Designing a minibinder against a SpoIIAA-like protein

The target was a SpoIIAA-like protein from Alphaproteobacteria.

Target sequence: MTFTVTHDPANFAACLTHVGPVDAEEILASRQELREVAVSRSVRGVLINISDATITAEPVQIIDNVQGLVDELAPGTKLAFVSKAADQETVSMIVATVAHSSGRKVGQFHELEKALGWIRLDWDAAVAAGFVPIAN

Starting binder: SKIKEAFEKLIKVMSPKYAEVLNIFYNLFRSGKDSERQKKILISFLKLLLGEDLSEEQKKAIYEFIKALQ

Here is the predicted structure of the unmutated complex.
Amino acid sequence: MTFTVTHDPANFAACLTHVGPVDAEEILASRQELREVAVSRSVRGVLINISDATITAEPVQIIDNVQGLVDELAPGTKLAFVSKAADQETVSMIVATVAHSSGRKVGQFHELEKALGWIRLDWDAAVAAGFVPIAN
Amino acid sequence: SKIKEAFEKLIKVMSPKYAEVLNIFYNLFRSGKDSERQKKILISFLKLLLGEDLSEEQKKAIYEFIKALQ
């Protein structure tokens, strides 16, 4: 199991990257570390990158952990999800729906730098620039 | 039940990728564990689907299922 959580102060982000197979134990451990970094560093957003990962956890485990993360993050903290396009569509829809149901601003991306740029932007500035957020 | 009937009609008309996610959320809602939160998530997904390029039959099935949930 391999994950890394880093603080990216230039982008006001706490960044989680998963590589290889990801089970429920890794999801929980990474969620706890991501929350710790995101809260202690007062980030604008958290970024979860699964582009190089294969999620082996069951959907209920994914849902429960996304719900827990959203509940633990400061109000207004953005969630950016970075994934490969076609073969991670189910996981992407689950994550986006759960975060959205909790009123969280969620962005879905296929490129890390686009997600980081989105976290940096003021919400009002992002809308004015033609960035289309997931609706509330 | 009325909810189950509406869901079965919805699944019949939705594309496989959306049906897969609908089944996941529906089964969690029906499990009875944290059912109010799971219902909120399910409705949120249905509302997101209404923003997709759907047929009138698909939209009608979504609206009827949302109505049955409430």
């Amino acid at each position: 199991m391999t994950f890394t959580v880093t603080h990216d102060p230039a982008n006001f982000a706490a960044c989680l990257t998963h590589v290889g197979p990801v089970d429920a134990e890794e999801i929980l451990a990474s969620r706890q570390e991501l929350r710790e970094v995101a809260v202690s560093r007062s980030v604008r957003g958290v970024l979860i990158n699964i582009s190089d990962a294969t999620i082996t956890a069951e959907p209920v485990q994914i849902i429960d952990n996304v719900q827990g993360l959203v509940d633990e993050l400061a109000p207004g903290t953005k969630l950016a999800f970075v994934s490969k396009a076609a073969d991670q569509e189910t996981v992407s829809m689950i994550v986006a729906t759960v975060a959205h149901s909790s009123g969280r601003k969620v962005g879905q991306f296929h490129e890390l730098e686009k997600a980081l740029g989105w976290i940096r932007l003021d919400w009002d500035a992002a809308v004015a620039a033609g960035f289309v957020p997931i609706a509330n | 039940s009325k909810i189950k009937e509406a869901f079965e009609k919805l699944i019949k008309v939705m594309s496989p990728k959306y049906a897969e996610v609908l089944n996941i959320f529906y089964n969690l809602f029906r499990s009875g564990k944290d059912s109010e939160r799971q219902k909120k998530i399910l409705i949120s997904f249905l509302k997101l689907l209404l923003g997709e390029d759907l047929s009138e039959e698909q939209k009608k099935a979504i609206y009827e299922f949302i109505k049955a949930l409430q």

All structures and outcomes here were computed predictions, with nothing measured in a laboratory.

The first round combined K17Y, R37T and I41V in the binder, and the predicted effect was strongly negative. K17, on helix 2, had formed a salt bridge with target E89. On helix 3, R37 had paired with target D71 and lain against Q67, while I41 had touched target V98. The variant could not be placed reliably, and no single change could be blamed.

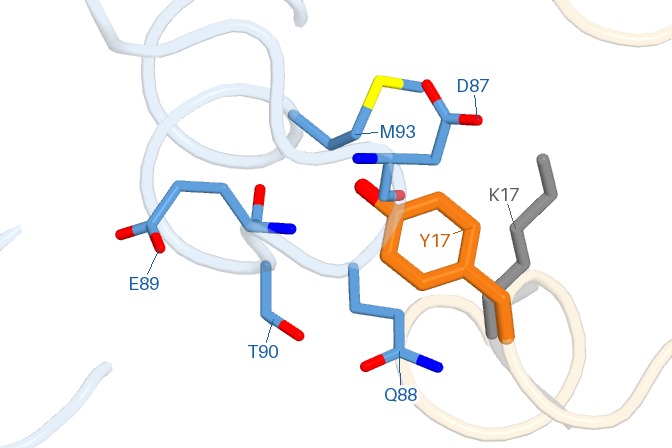
K17Y near target E89, T90 and M93, with the old side chain gray, the new one orange and target residues blue. Throughout, dashed lines are the polar contacts of just the one model drawn; only those that persist from model to model count as bonds in the text.

Round 2 tried F25M, which was predicted to be strongly deleterious. The ring on helix 2 had rested against target I63, I94 and T97, and methionine kept I94 and T97 but lost I63. A slim, flexible chain probably filled this largely nonpolar patch less well.

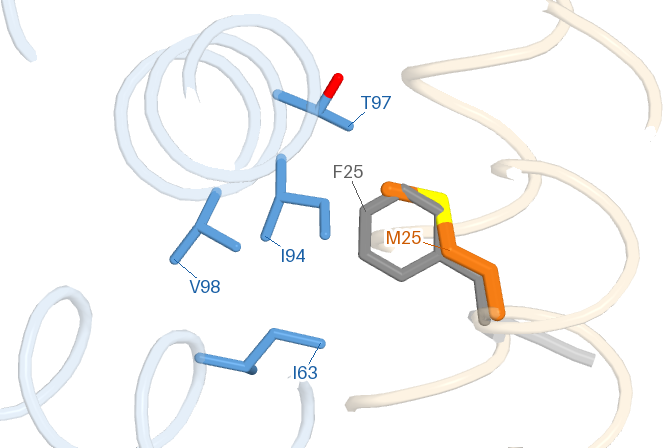
F25M with target I63, I94, T97 and V98.

K17Q, in round 3, was predicted to be neutral, so the starting design remained the incumbent. Glutamine gave up the salt bridge but lay against target E89 and M93 and hydrogen-bonded to T90. Binder R37 also lost its pairing with target D71. Neither salt bridge appeared essential.

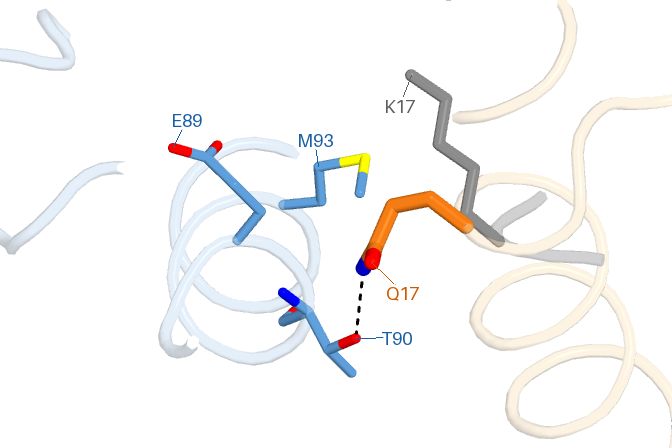
K17Q with target E89, T90 and M93.

For F25K in round 4, the predicted effect was strongly negative. No dependable binding arrangement emerged. Lysine would have brought a charge to the patch around target I63 and I94, where shedding its water would probably be costly.

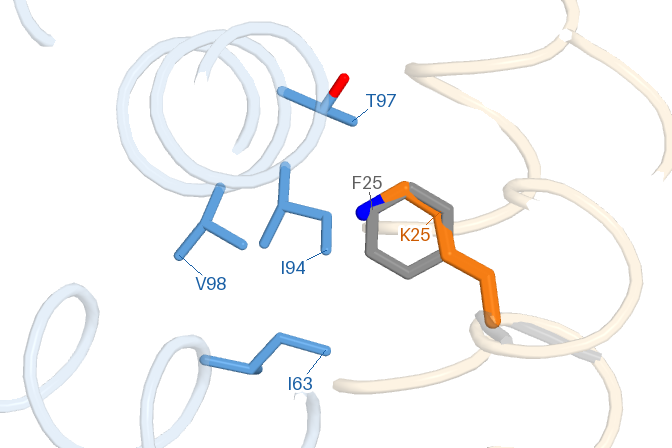
F25K laid onto the earlier design's pose, with target I63, I94, T97 and V98.

Round 5 joined V21I, L28Q and S44N, a set predicted to be strongly deleterious. On helix 2, I21 kept the valine's contacts with target T90 and M93, while Q28 retained target V60 but lost I63. On helix 3, N44 hydrogen-bonded to target S101, which serine had simply rested against. Crowding or lost nonpolar contact may have outweighed that bond.

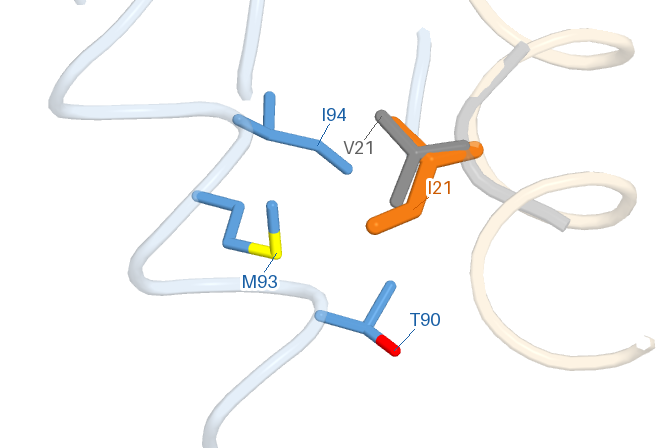
V21I with target T90, M93 and I94.

F25E, R37H and S44I followed in round 6, with a strongly negative predicted effect. The model found no convincing placement. Putting a charge in place of the ring could alone have explained this, as with F25K, but the binder's contacts with target D71 and S101 were also at stake.

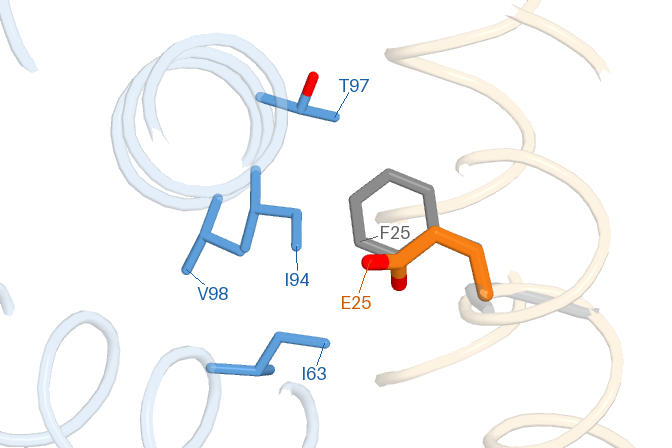
F25E laid onto the earlier design's pose, with target I63, I94, T97 and V98.

In round 7, E20T, Q38H and F45K were together predicted to be strongly deleterious. Binder E20, on helix 2, had hydrogen-bonded to target T90. On helix 3, Q38 had only grazed target Q67, and F45 had covered target M93 and T97. The variant's position was uncertain. Trading another interface ring for a charge was a plausible cause, though it was not tested alone.

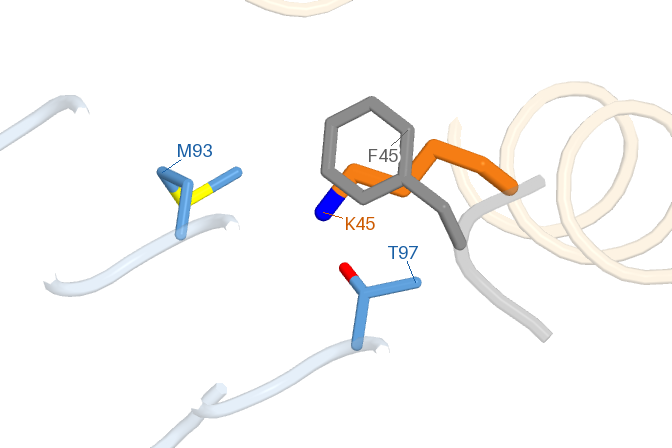
F45K with target M93 and T97.

The predicted effect of L28K, K40L and L48N in round 8 was also strongly negative. K28 exchanged leucine's contacts with target V60 and I63 for a salt bridge to D64. On helix 3, L40 lost the lysine's hydrogen bond to the backbone of target S101, and N48 touched target M93 and hydrogen-bonded to T97, where leucine had packed. The binder shifted, taking V21 off target T90 and M93, breaking the bridge from K17 to target E89, and bringing E20 near the like-charged target E58. The new polar contacts apparently did not compensate.

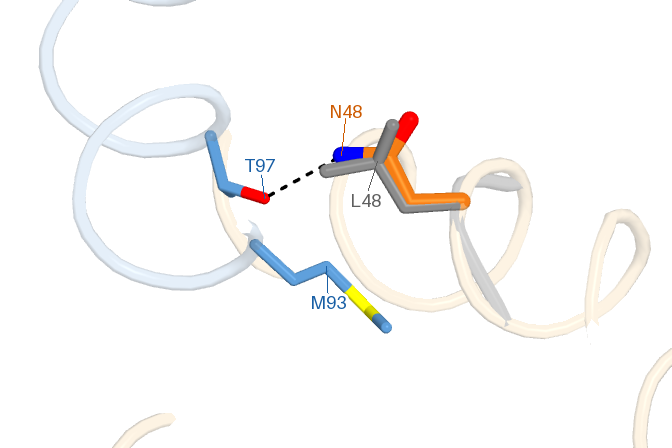
L48N with target M93 and T97, the old binder laid onto the new pose.

Round 9 brought E20M, I24V and K40A, predicted to be strongly deleterious as a group. M20 still touched target T90 but lost the hydrogen bond. V24, on helix 2, met target P59 as isoleucine had, and A40 no longer reached target S101. Lost polar contacts and smaller side chains may both have contributed.

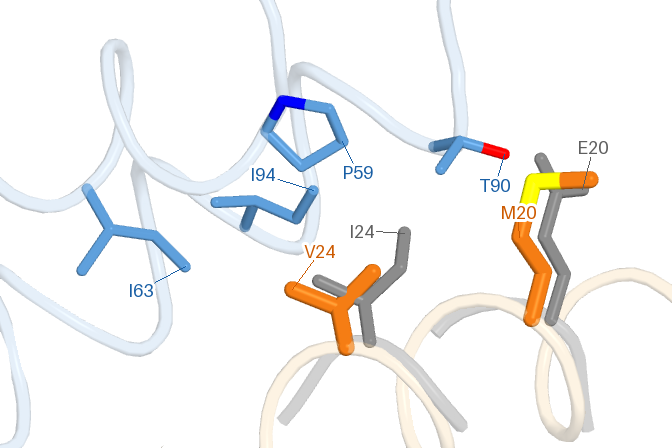
I24V and E20M with target P59, I63, T90 and I94.

S44A, alone in round 10, had a negative predicted effect. Alanine still sat against target S101, but binder K40 lost its hydrogen bond to that residue's backbone. The serine hydroxyl may have suited this polar spot better than a bare methyl group.

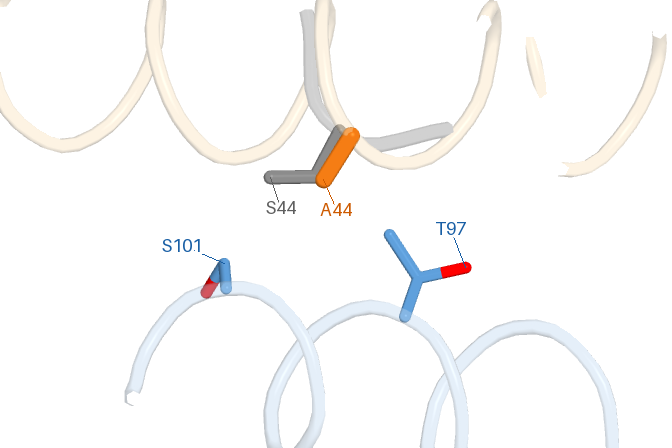
S44A with target T97 and S101.

Round 11 tested V21A, S44N and L48A, and the prediction was strongly negative. No trustworthy complex was obtained. The alanines removed carbon that had covered target T90, M93 and T97, and asparagine added bulk beside S101, but their effects could not be separated.

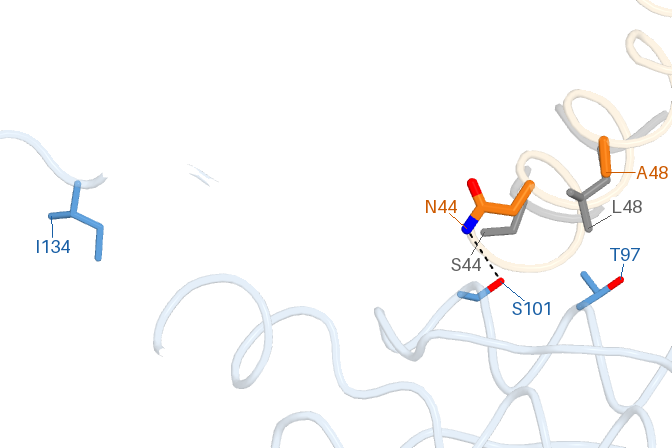
S44N and L48A with target T97, S101 and I134.

L48M, in round 12, was predicted to be beneficial and was carried forward in the new incumbent. Methionine lay against target T97, as leucine had, so the contacts did not explain the gain. Its longer, unbranched chain may have fitted the surface more closely. Binder K40 lost its hydrogen bond to target S101 here too, suggesting that this bond was dispensable.

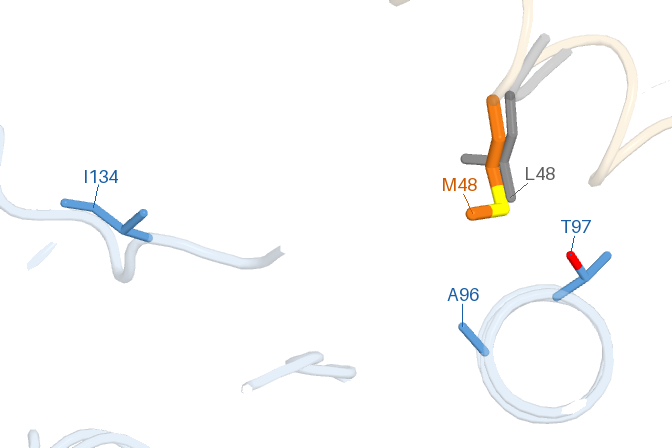
L48M with target A96, T97 and I134.

Round 13 reversed a charge on helix 3 with K47E, which was predicted to be neutral and was not kept. Neither side chain made lasting contact with the target. Elsewhere, binder M48 gained target M93 and binder L28 lost target V60.

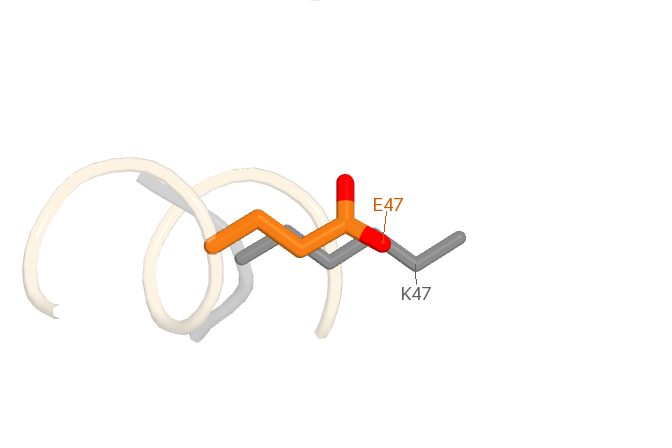
K47E, with no target residue close enough to be drawn.

In round 14, S44G was predicted to be deleterious. Serine had nestled against target S101, whereas glycine only brushed T97 and S101. Glycine also tends to destabilize helices. Together with S44A, this suggested that the hydroxyl was useful.

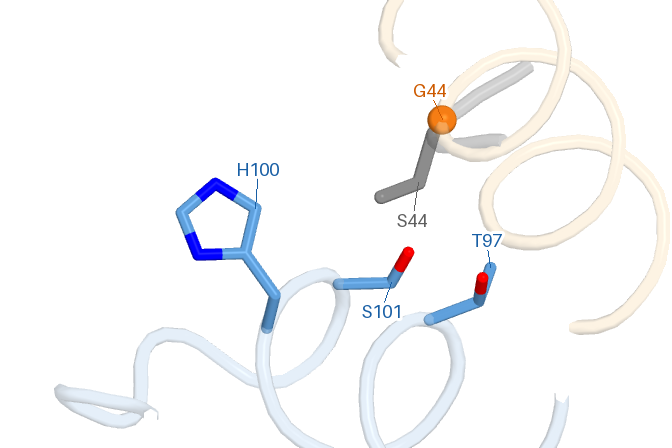
S44G with target T97, H100 and S101.

Round 15 combined R37W, F45L and the reversion M48L, with a negative predicted effect. W37 lay against target Q67 and hydrogen-bonded to it, but lost the salt bridge to D71. L45 kept target T97 and lost M93, while L48 touched target A96, T97 and H100. Binder S44 gained a hydrogen bond to target H100 and K40 regained its bond to S101, but L28 and I41 left target V60 and V98. Undoing L48M and thinning the nonpolar contact could both have mattered.

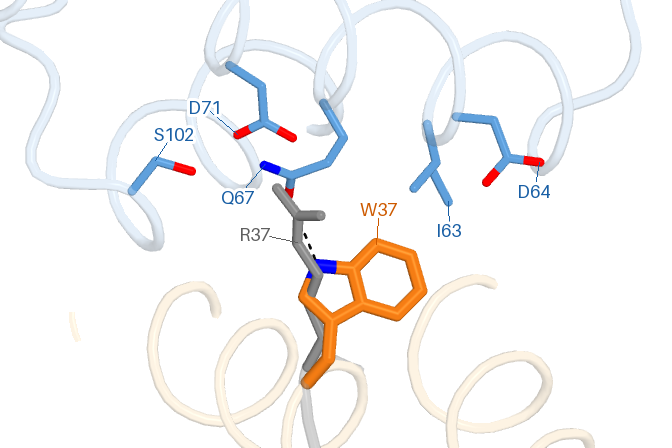
R37W with target I63, D64, Q67, D71 and S102.

E36K, Q38M and K47E, all on helix 3, were predicted to be beneficial in round 16 and were kept. Positions 36 and 47 stayed clear of the target, while M38 settled against target I63, where glutamine had only skimmed Q67. Binder R37 switched its salt bridge from target D71 to D64, and M48 gained target A96 and H100. Binder L28 lost target I63, and F25 lost a contact with target V98. Methionine meeting a nonpolar partner was a plausible source of the gain, but Q38M was never isolated.

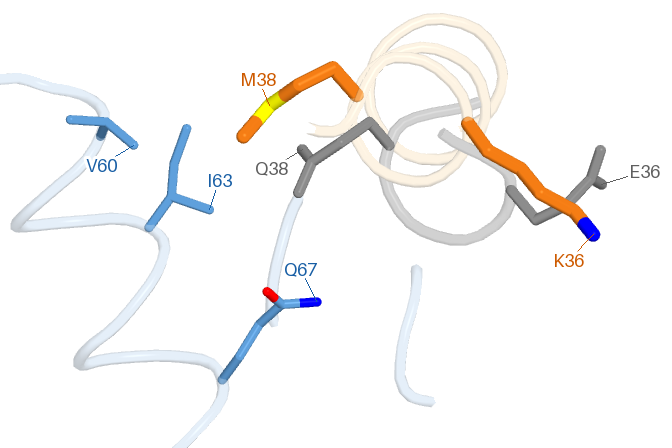
Q38M and E36K with target V60, I63 and Q67.

That variant was the best overall, carrying E36K, Q38M, K47E and L48M. It had a confidently modelled interface and was predicted to improve on the start.

Final binder: SKIKEAFEKLIKVMSPKYAEVLNIFYNLFRSGKDSKRMKKILISFLEMLLGEDLSEEQKKAIYEFIKALQ

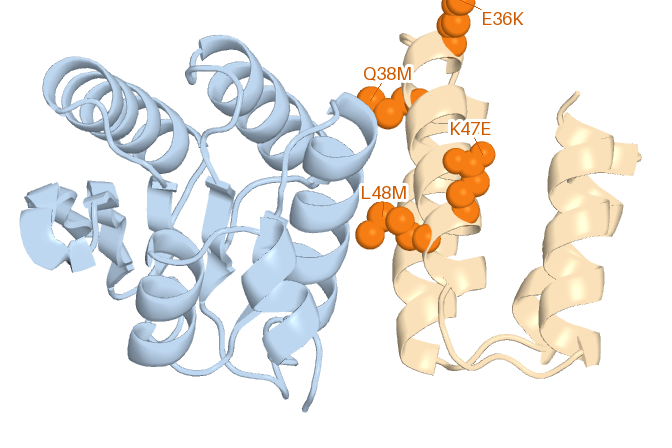
The final complex, with the target pale blue, the binder pale orange and side chains that differ from the start as orange spheres.

The predictions favored a binder that covered the target's helical surface with nonpolar side chains from helices 2 and 3. The clearest requirement was the ring of binder F25 against target I63, I94 and T97, where neither methionine nor lysine would serve. Around it, binder Y18, V21 and F45 covered target M93, I24 met P59 and I94, and I41 met V98, although none of these was varied alone. Methionine was preferred to leucine at binder position 48, beside target A96, T97 and H100, and was possibly helpful at 38, beside target I63.

Among polar binder residues, the small hydroxyl-bearing S44 was favored beside target H100 and S101, over alanine or glycine. E20 and R37 supplied bonds to target T90, D64 and Q67, while position 17 accepted glutamine and position 47 either charge. The predictions argued against putting a charge in place of an interface ring and, less certainly, against shrinking the nonpolar side chains or trading them for polar ones, even when a new hydrogen bond or salt bridge formed.